# Side chains at the interface between a nanobody and a RelE/ParE toxin

The target is a RelE/ParE family toxin from a type II toxin-antitoxin system. The binding site spans its N-terminal residues, the strand that follows and neighboring helical surface.

Target sequence: MEFYSVLLKPSVEKDFRGLPKAILSRVFSAIENLGEEPFPSKAAKLEGMDRTFRIRIGDYRIIYEVEKTKKVITILYVRHRREVYRRF

Starting nanobody: QVQLVESGGGLVQPRGSLRLSCAASGFTLGILYISWYRQAPGKEREMVSTIKMYSGSTNYSDSVKGRFTISRDNAKNTVYLHMNSLKPEDTAVYYCNAKSFGQNPWGQGTQVTVSS

All structures and outcomes here come from computation, not experiment. Numbering is sequential along each chain and follows no antibody scheme. Every replacement is in the binder, and each variant is compared with the parent, the best design so far.

## CDR2 and the base of CDR3

Binder S57 has no steady contact with the target, while K99 rests against target F3. Do S57G and K99R together compromise binding?

Result: No, predicted binding is about the same, and the parent stays. G57 also makes no steady contact, and R99 still lies against target F3. Exchanging one long, positive side chain for another probably changes little.

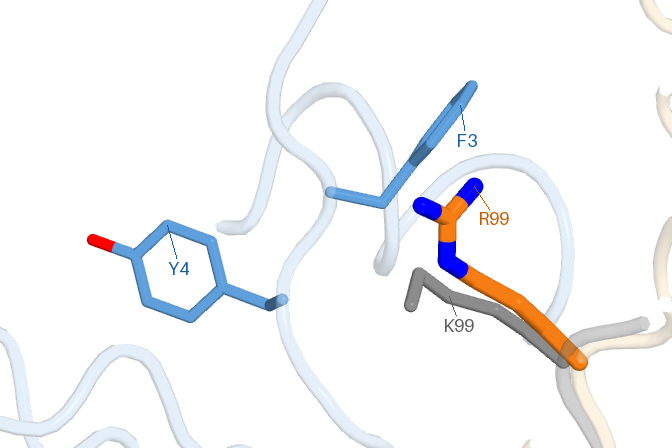
K99R beside target F3 and Y4, with the old side chain gray, the new one orange and target residues blue. Dashes in these pictures mark polar contacts in a single prediction; some don't hold up in repeat predictions, and the text doesn't count them.

Binder Y54 lies across target F28, S29 and E32, and its backbone hydrogen-bonds to that glutamate. How should Y54D rank against the parent?

Result: Far below it in predicted binding, with no reliable pose. Aspartate probably fails to cover the helix as the ring does, and it brings a negative charge close to target E32.

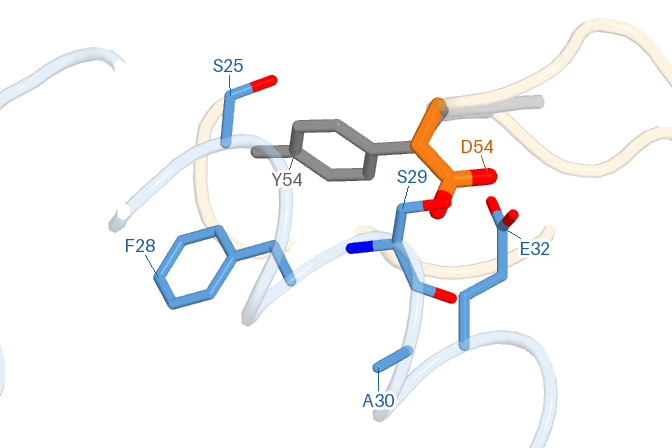
Y54D laid onto the parent's pose, with target S25, F28, S29, A30 and E32.

Binder N59 contacts target M1, and K99 contacts target F3. Can N59Y with K99R be regarded as beneficial?

Result: Yes, the predicted gain is large, and this variant becomes the parent. Y59 keeps the contact with target M1 and adds a hydrogen bond to E36, while R99 only grazes F3. The tyrosine's longer reach is a plausible cause, although N59Y is not tested alone.

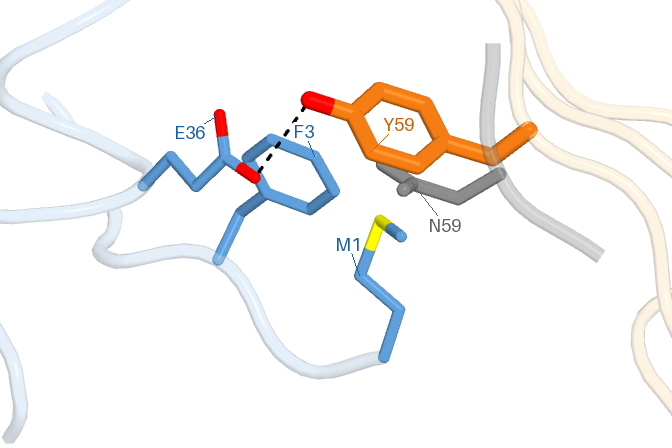
N59Y with target M1, F3 and E36.

Binder R99 now makes only light contact with target F3. Would R99V count as affinity-maturing?

Result: No, predicted affinity falls sharply. V99 meets target V6, and the pose shifts. Binder L32 gains contact with target F28, and binder Y33 with target V6 and the I31 backbone. However, binder Y54 leaves target S29, F101 leaves target V6, and Y59 loses its hydrogen bond to target E36. A long, positive side chain may help hold the original orientation.

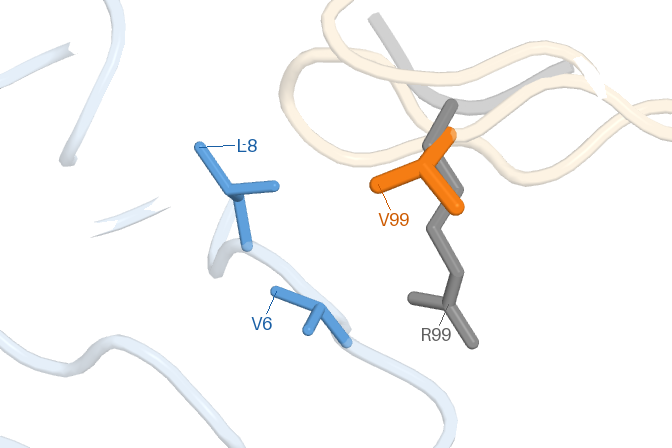
R99V with target V6 and L8, the old binder laid onto the new pose.

## CDR1 and the middle of CDR3

Binder L32 sits against target V6 and E32. Would L32E make the binder worse or better?

Result: Much worse, by prediction, and no pose can be trusted. The new carboxylate would lie between a nonpolar valine and the target's own glutamate, probably giving up water only to meet a like charge.

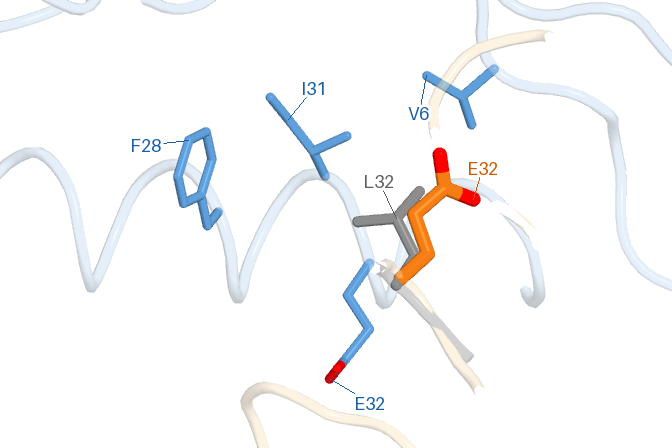
L32E with target V6, F28, I31 and E32.

Binder F101 nestles among target V6, L8, F28 and I31. Does F101R compromise binding?

Result: Yes, predicted binding is severely compromised, and the complex has no dependable pose. These hydrophobic residues join the target's strand to its helix, and they likely offer nothing to offset a buried charge.

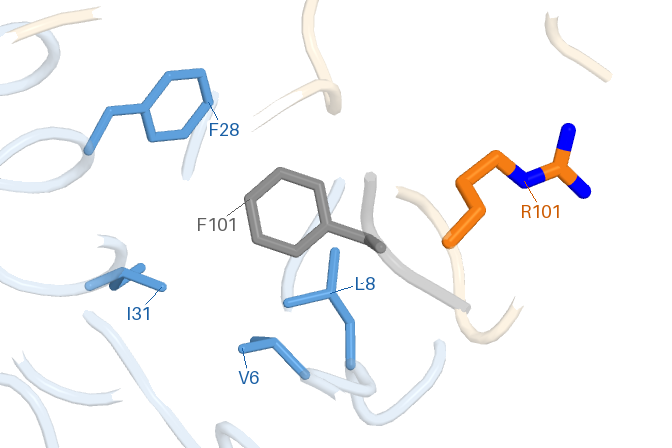
F101R laid onto the parent's pose, with target V6, L8, F28 and I31.

Binder I34 makes no steady contact with the target. Where should I34M rank against the parent?

Result: Above it in predicted binding, so M34 is carried forward. Methionine makes no steady contact either, leaving the gain unexplained by the interface. It may alter how the nanobody's interior supports CDR1.

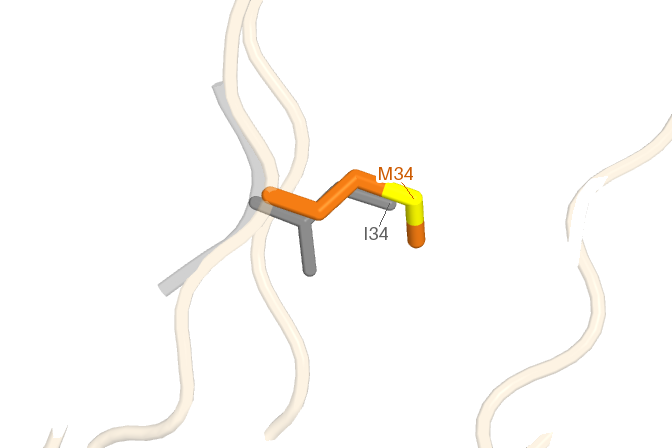
I34M, with no target residue close enough to be drawn.

Binder Y33 lies against target F3 and E32 and hydrogen-bonds to the backbone of that glutamate. Is Y33P beneficial?

Result: No, it is predicted to be highly detrimental, and the pose becomes uncertain. Proline lacks both the aromatic ring and the hydroxyl, and it may also distort the binder's backbone.

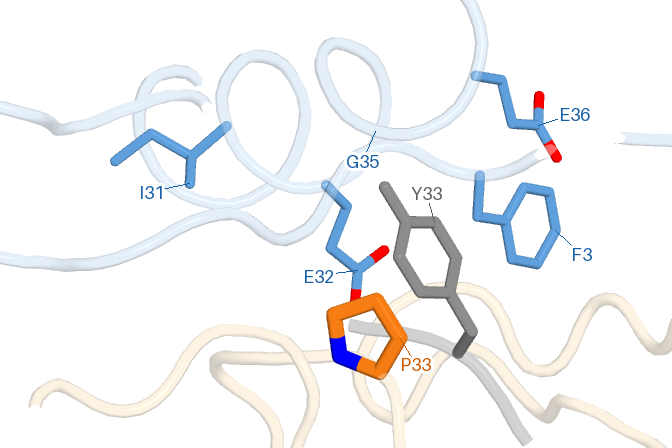
Y33P with target F3, I31, E32, G35 and E36.

In the current parent, binder L32 touches target V6, I31 and E32, while F101 touches target V6, L8, F16, F28 and I31. Would L32E with F101Y mature affinity?

Result: No, predicted affinity erodes greatly. The new glutamate retains only target V6, Y101 loses target F16, and binder Y33 no longer rests on target E32. Because L32E alone already causes a large predicted loss, the effect of the added hydroxyl at 101 remains unknown.

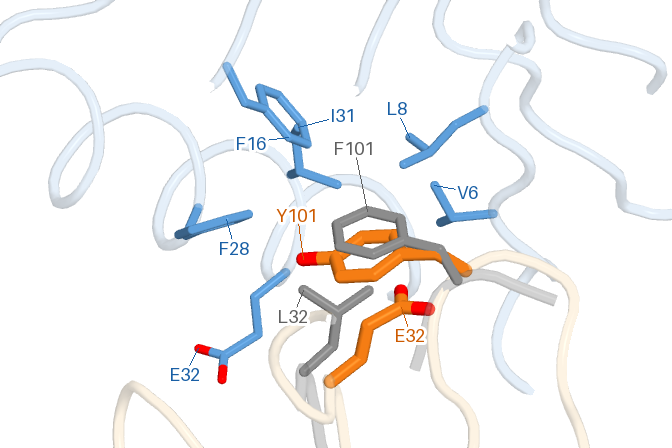
F101Y and L32E with target V6, L8, F16, F28, I31 and E32.

Binder L29 contacts target E13, and L32 contacts target V6, I31 and E32. Would L29I with L32F make binding worse or better?

Result: Much worse in the prediction. Both positions keep their partners, and I29 adds target F28, but binder K52 and Y59 no longer pack against target E36. The new shapes may disturb the fit farther along the helix, though neither replacement can be singled out.

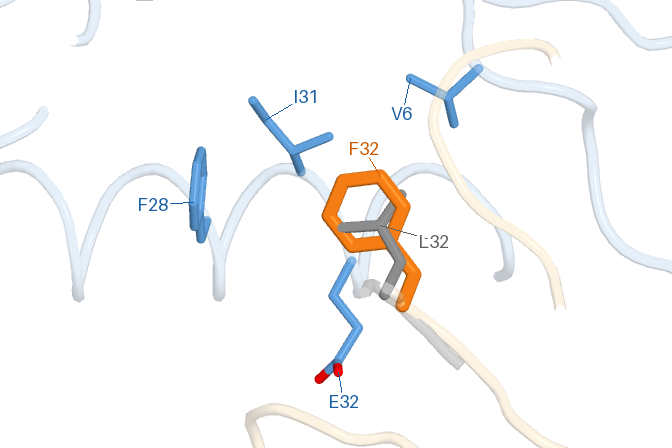
L32F with target V6, F28, I31 and E32.

## Between the target's N-terminus and its helix

Binder Y33 spans target F3 and E32, with a hydrogen bond to the latter's backbone. Does Y33L compromise binding?

Result: Yes, predicted binding is weaker. L33 keeps target F3 but loses both interactions with E32, and binder T50 also parts from F3. Leucine seems to supply some of the nonpolar contact without bridging to the helix.

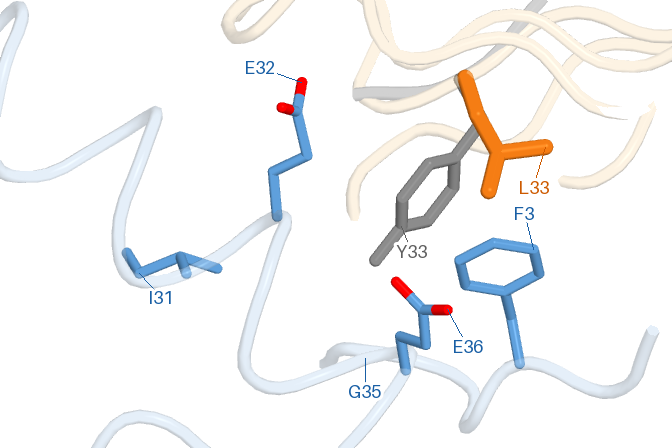
Y33L with target F3, I31, E32, G35 and E36.

The parent still has binder Y33 linking target F3 and E32. How should Y33M rank against it?

Result: Far below it in predicted binding. M33 holds only target F3, while binder T50 loses target F3 and Y59 stops packing against target E36. Like proline and leucine, methionine lacks the aromatic ring and hydroxyl that this position appears to need.

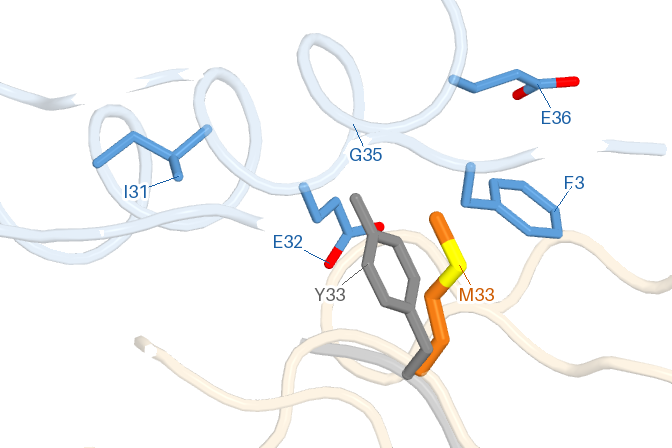
Y33M with target F3, I31, E32, G35 and E36.

Binder L32 fits against target V6, I31 and E32. Can L32N be regarded as beneficial?

Result: No, the predicted loss is large. N32 merely brushes target E32. Binder Y59 also stops packing against target E36, and F101 loses target F16. Asparagine is uncharged and close to leucine in size, which suggests that this position needs nonpolar surface as well as freedom from charge repulsion.

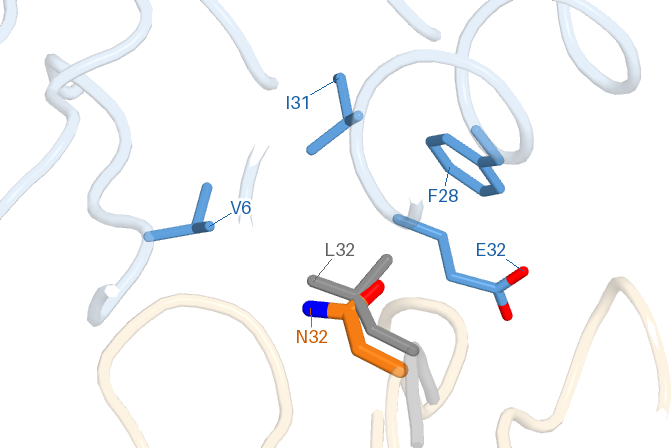
L32N with target V6, F28, I31 and E32.

Binder T50 rests against target F3. Would T50I be an affinity-maturing change?

Result: No, predicted affinity stays about flat, and T50 is retained. I50 touches the same phenylalanine. Either branched side chain apparently serves, so the threonine hydroxyl seems unimportant.

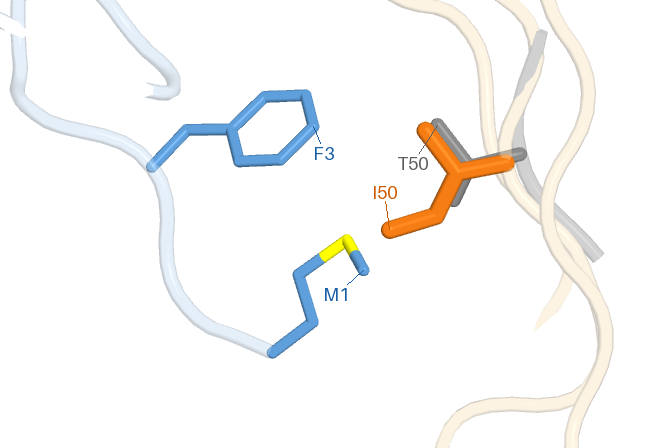
T50I with target M1 and F3.

## Along the helix and the edges of the site

Binder S55 hydrogen-bonds to target E32 through both its backbone and its side chain. Would S55Y make the binder worse or better?

Result: Better, by prediction, and this variant becomes the parent. Y55 gives up the side-chain hydrogen bond but keeps the backbone one, and its ring lies on target S29 and N33. Binder K52 takes over from T50 in contacting target F3. Covering more of the helix probably outweighs the lost bond.

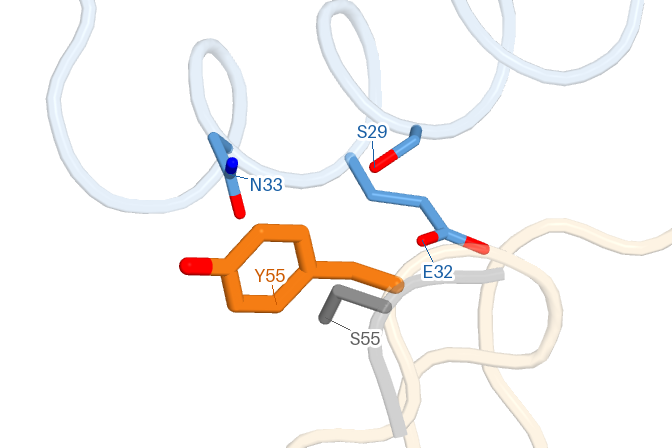
S55Y with target S29, E32 and N33.

Binder G30 only skims target F28. Does G30N compromise binding?

Result: Yes, the predicted loss is severe, with no credible pose. So light a contact does not explain this. There may be no room for a side chain, or CDR1 may need a backbone shape that favors glycine.

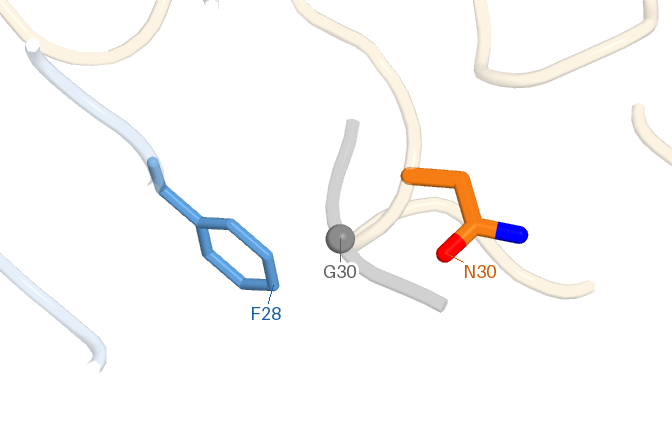
G30N beside target F28.

Binder R99 lightly touches target F3, Y4 and S5. Where should R99G rank against the parent?

Result: Far below it in predicted binding, and no pose is well defined. The sparse contacts hardly account for the drop. Together with the valine result, it suggests that a long, positive side chain supports CDR3 or its approach to the target.

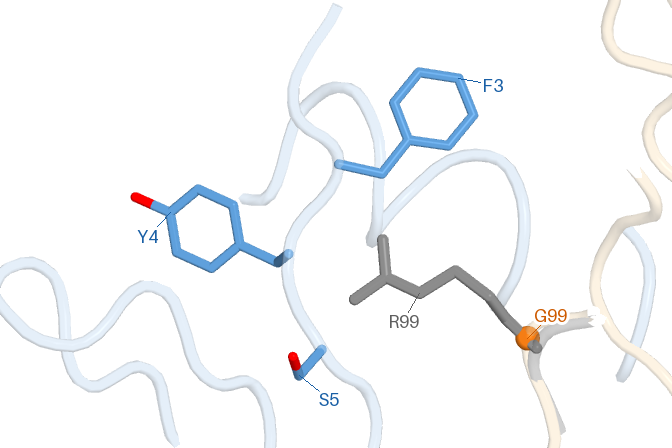
R99G laid onto the parent's pose, with target F3, Y4 and S5.

Binder K52 lies against target F3, E32 and E36, hydrogen-bonds to target N33 and forms a salt bridge with E36. Is K52M beneficial?

Result: No, it is predicted to be strongly detrimental, leaving no reliable pose. Methionine offers a similar flexible chain without the charged tip, so the polar interactions on this acidic stretch are the likely loss.

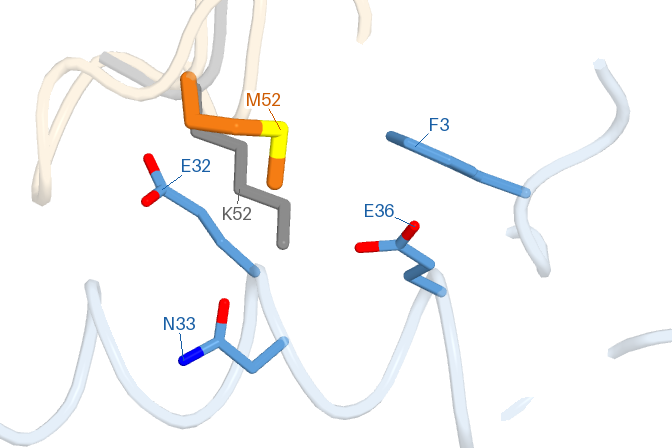
K52M laid onto the parent's pose, with target F3, E32, N33 and E36.

## The interface as a whole

The best design carries I34M, S55Y, N59Y and K99R. It is predicted to bind far better than the starting nanobody, and its interface is modelled with confidence.

Final sequence: QVQLVESGGGLVQPRGSLRLSCAASGFTLGILYMSWYRQAPGKEREMVSTIKMYYGSTYYSDSVKGRFTISRDNAKNTVYLHMNSLKPEDTAVYYCNARSFGQNPWGQGTQVTVSS

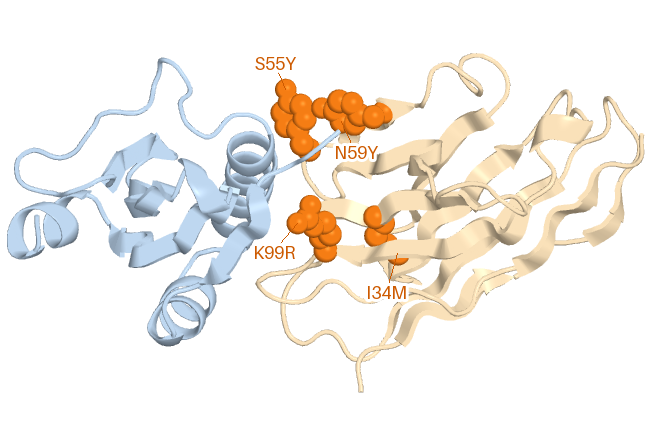
The final complex, with the target pale blue, the binder pale orange and side chains that differ from the start as orange spheres.

The predictions favor hydrophobic side chains between the target's strand and helix. Binder F101 covers target V6, L8, F16, F28 and I31, with L32 alongside and the G102 backbone hydrogen-bonded to that of target V6. Binder Y33 links target F3 to the helix, where its ring and hydroxyl both seem useful.

Along the helix, they favor tyrosines at binder 54 and 55, while the backbone from 53 to 55 hydrogen-bonds to target E32. Target E36 is best met by the positive charge of binder K52, with Y59 adding a hydrogen bond. Despite little or no contact, glycine at binder 30, methionine at 34 and lysine or arginine at 99 are also preferred, while 50 accepts threonine or isoleucine.

The predictions argue against acidic side chains near target E32, charged or polar amide groups in the hydrophobic patch, removing the charge at binder 52, replacing Y33 with a nonaromatic residue, and shortening the side chain at 99.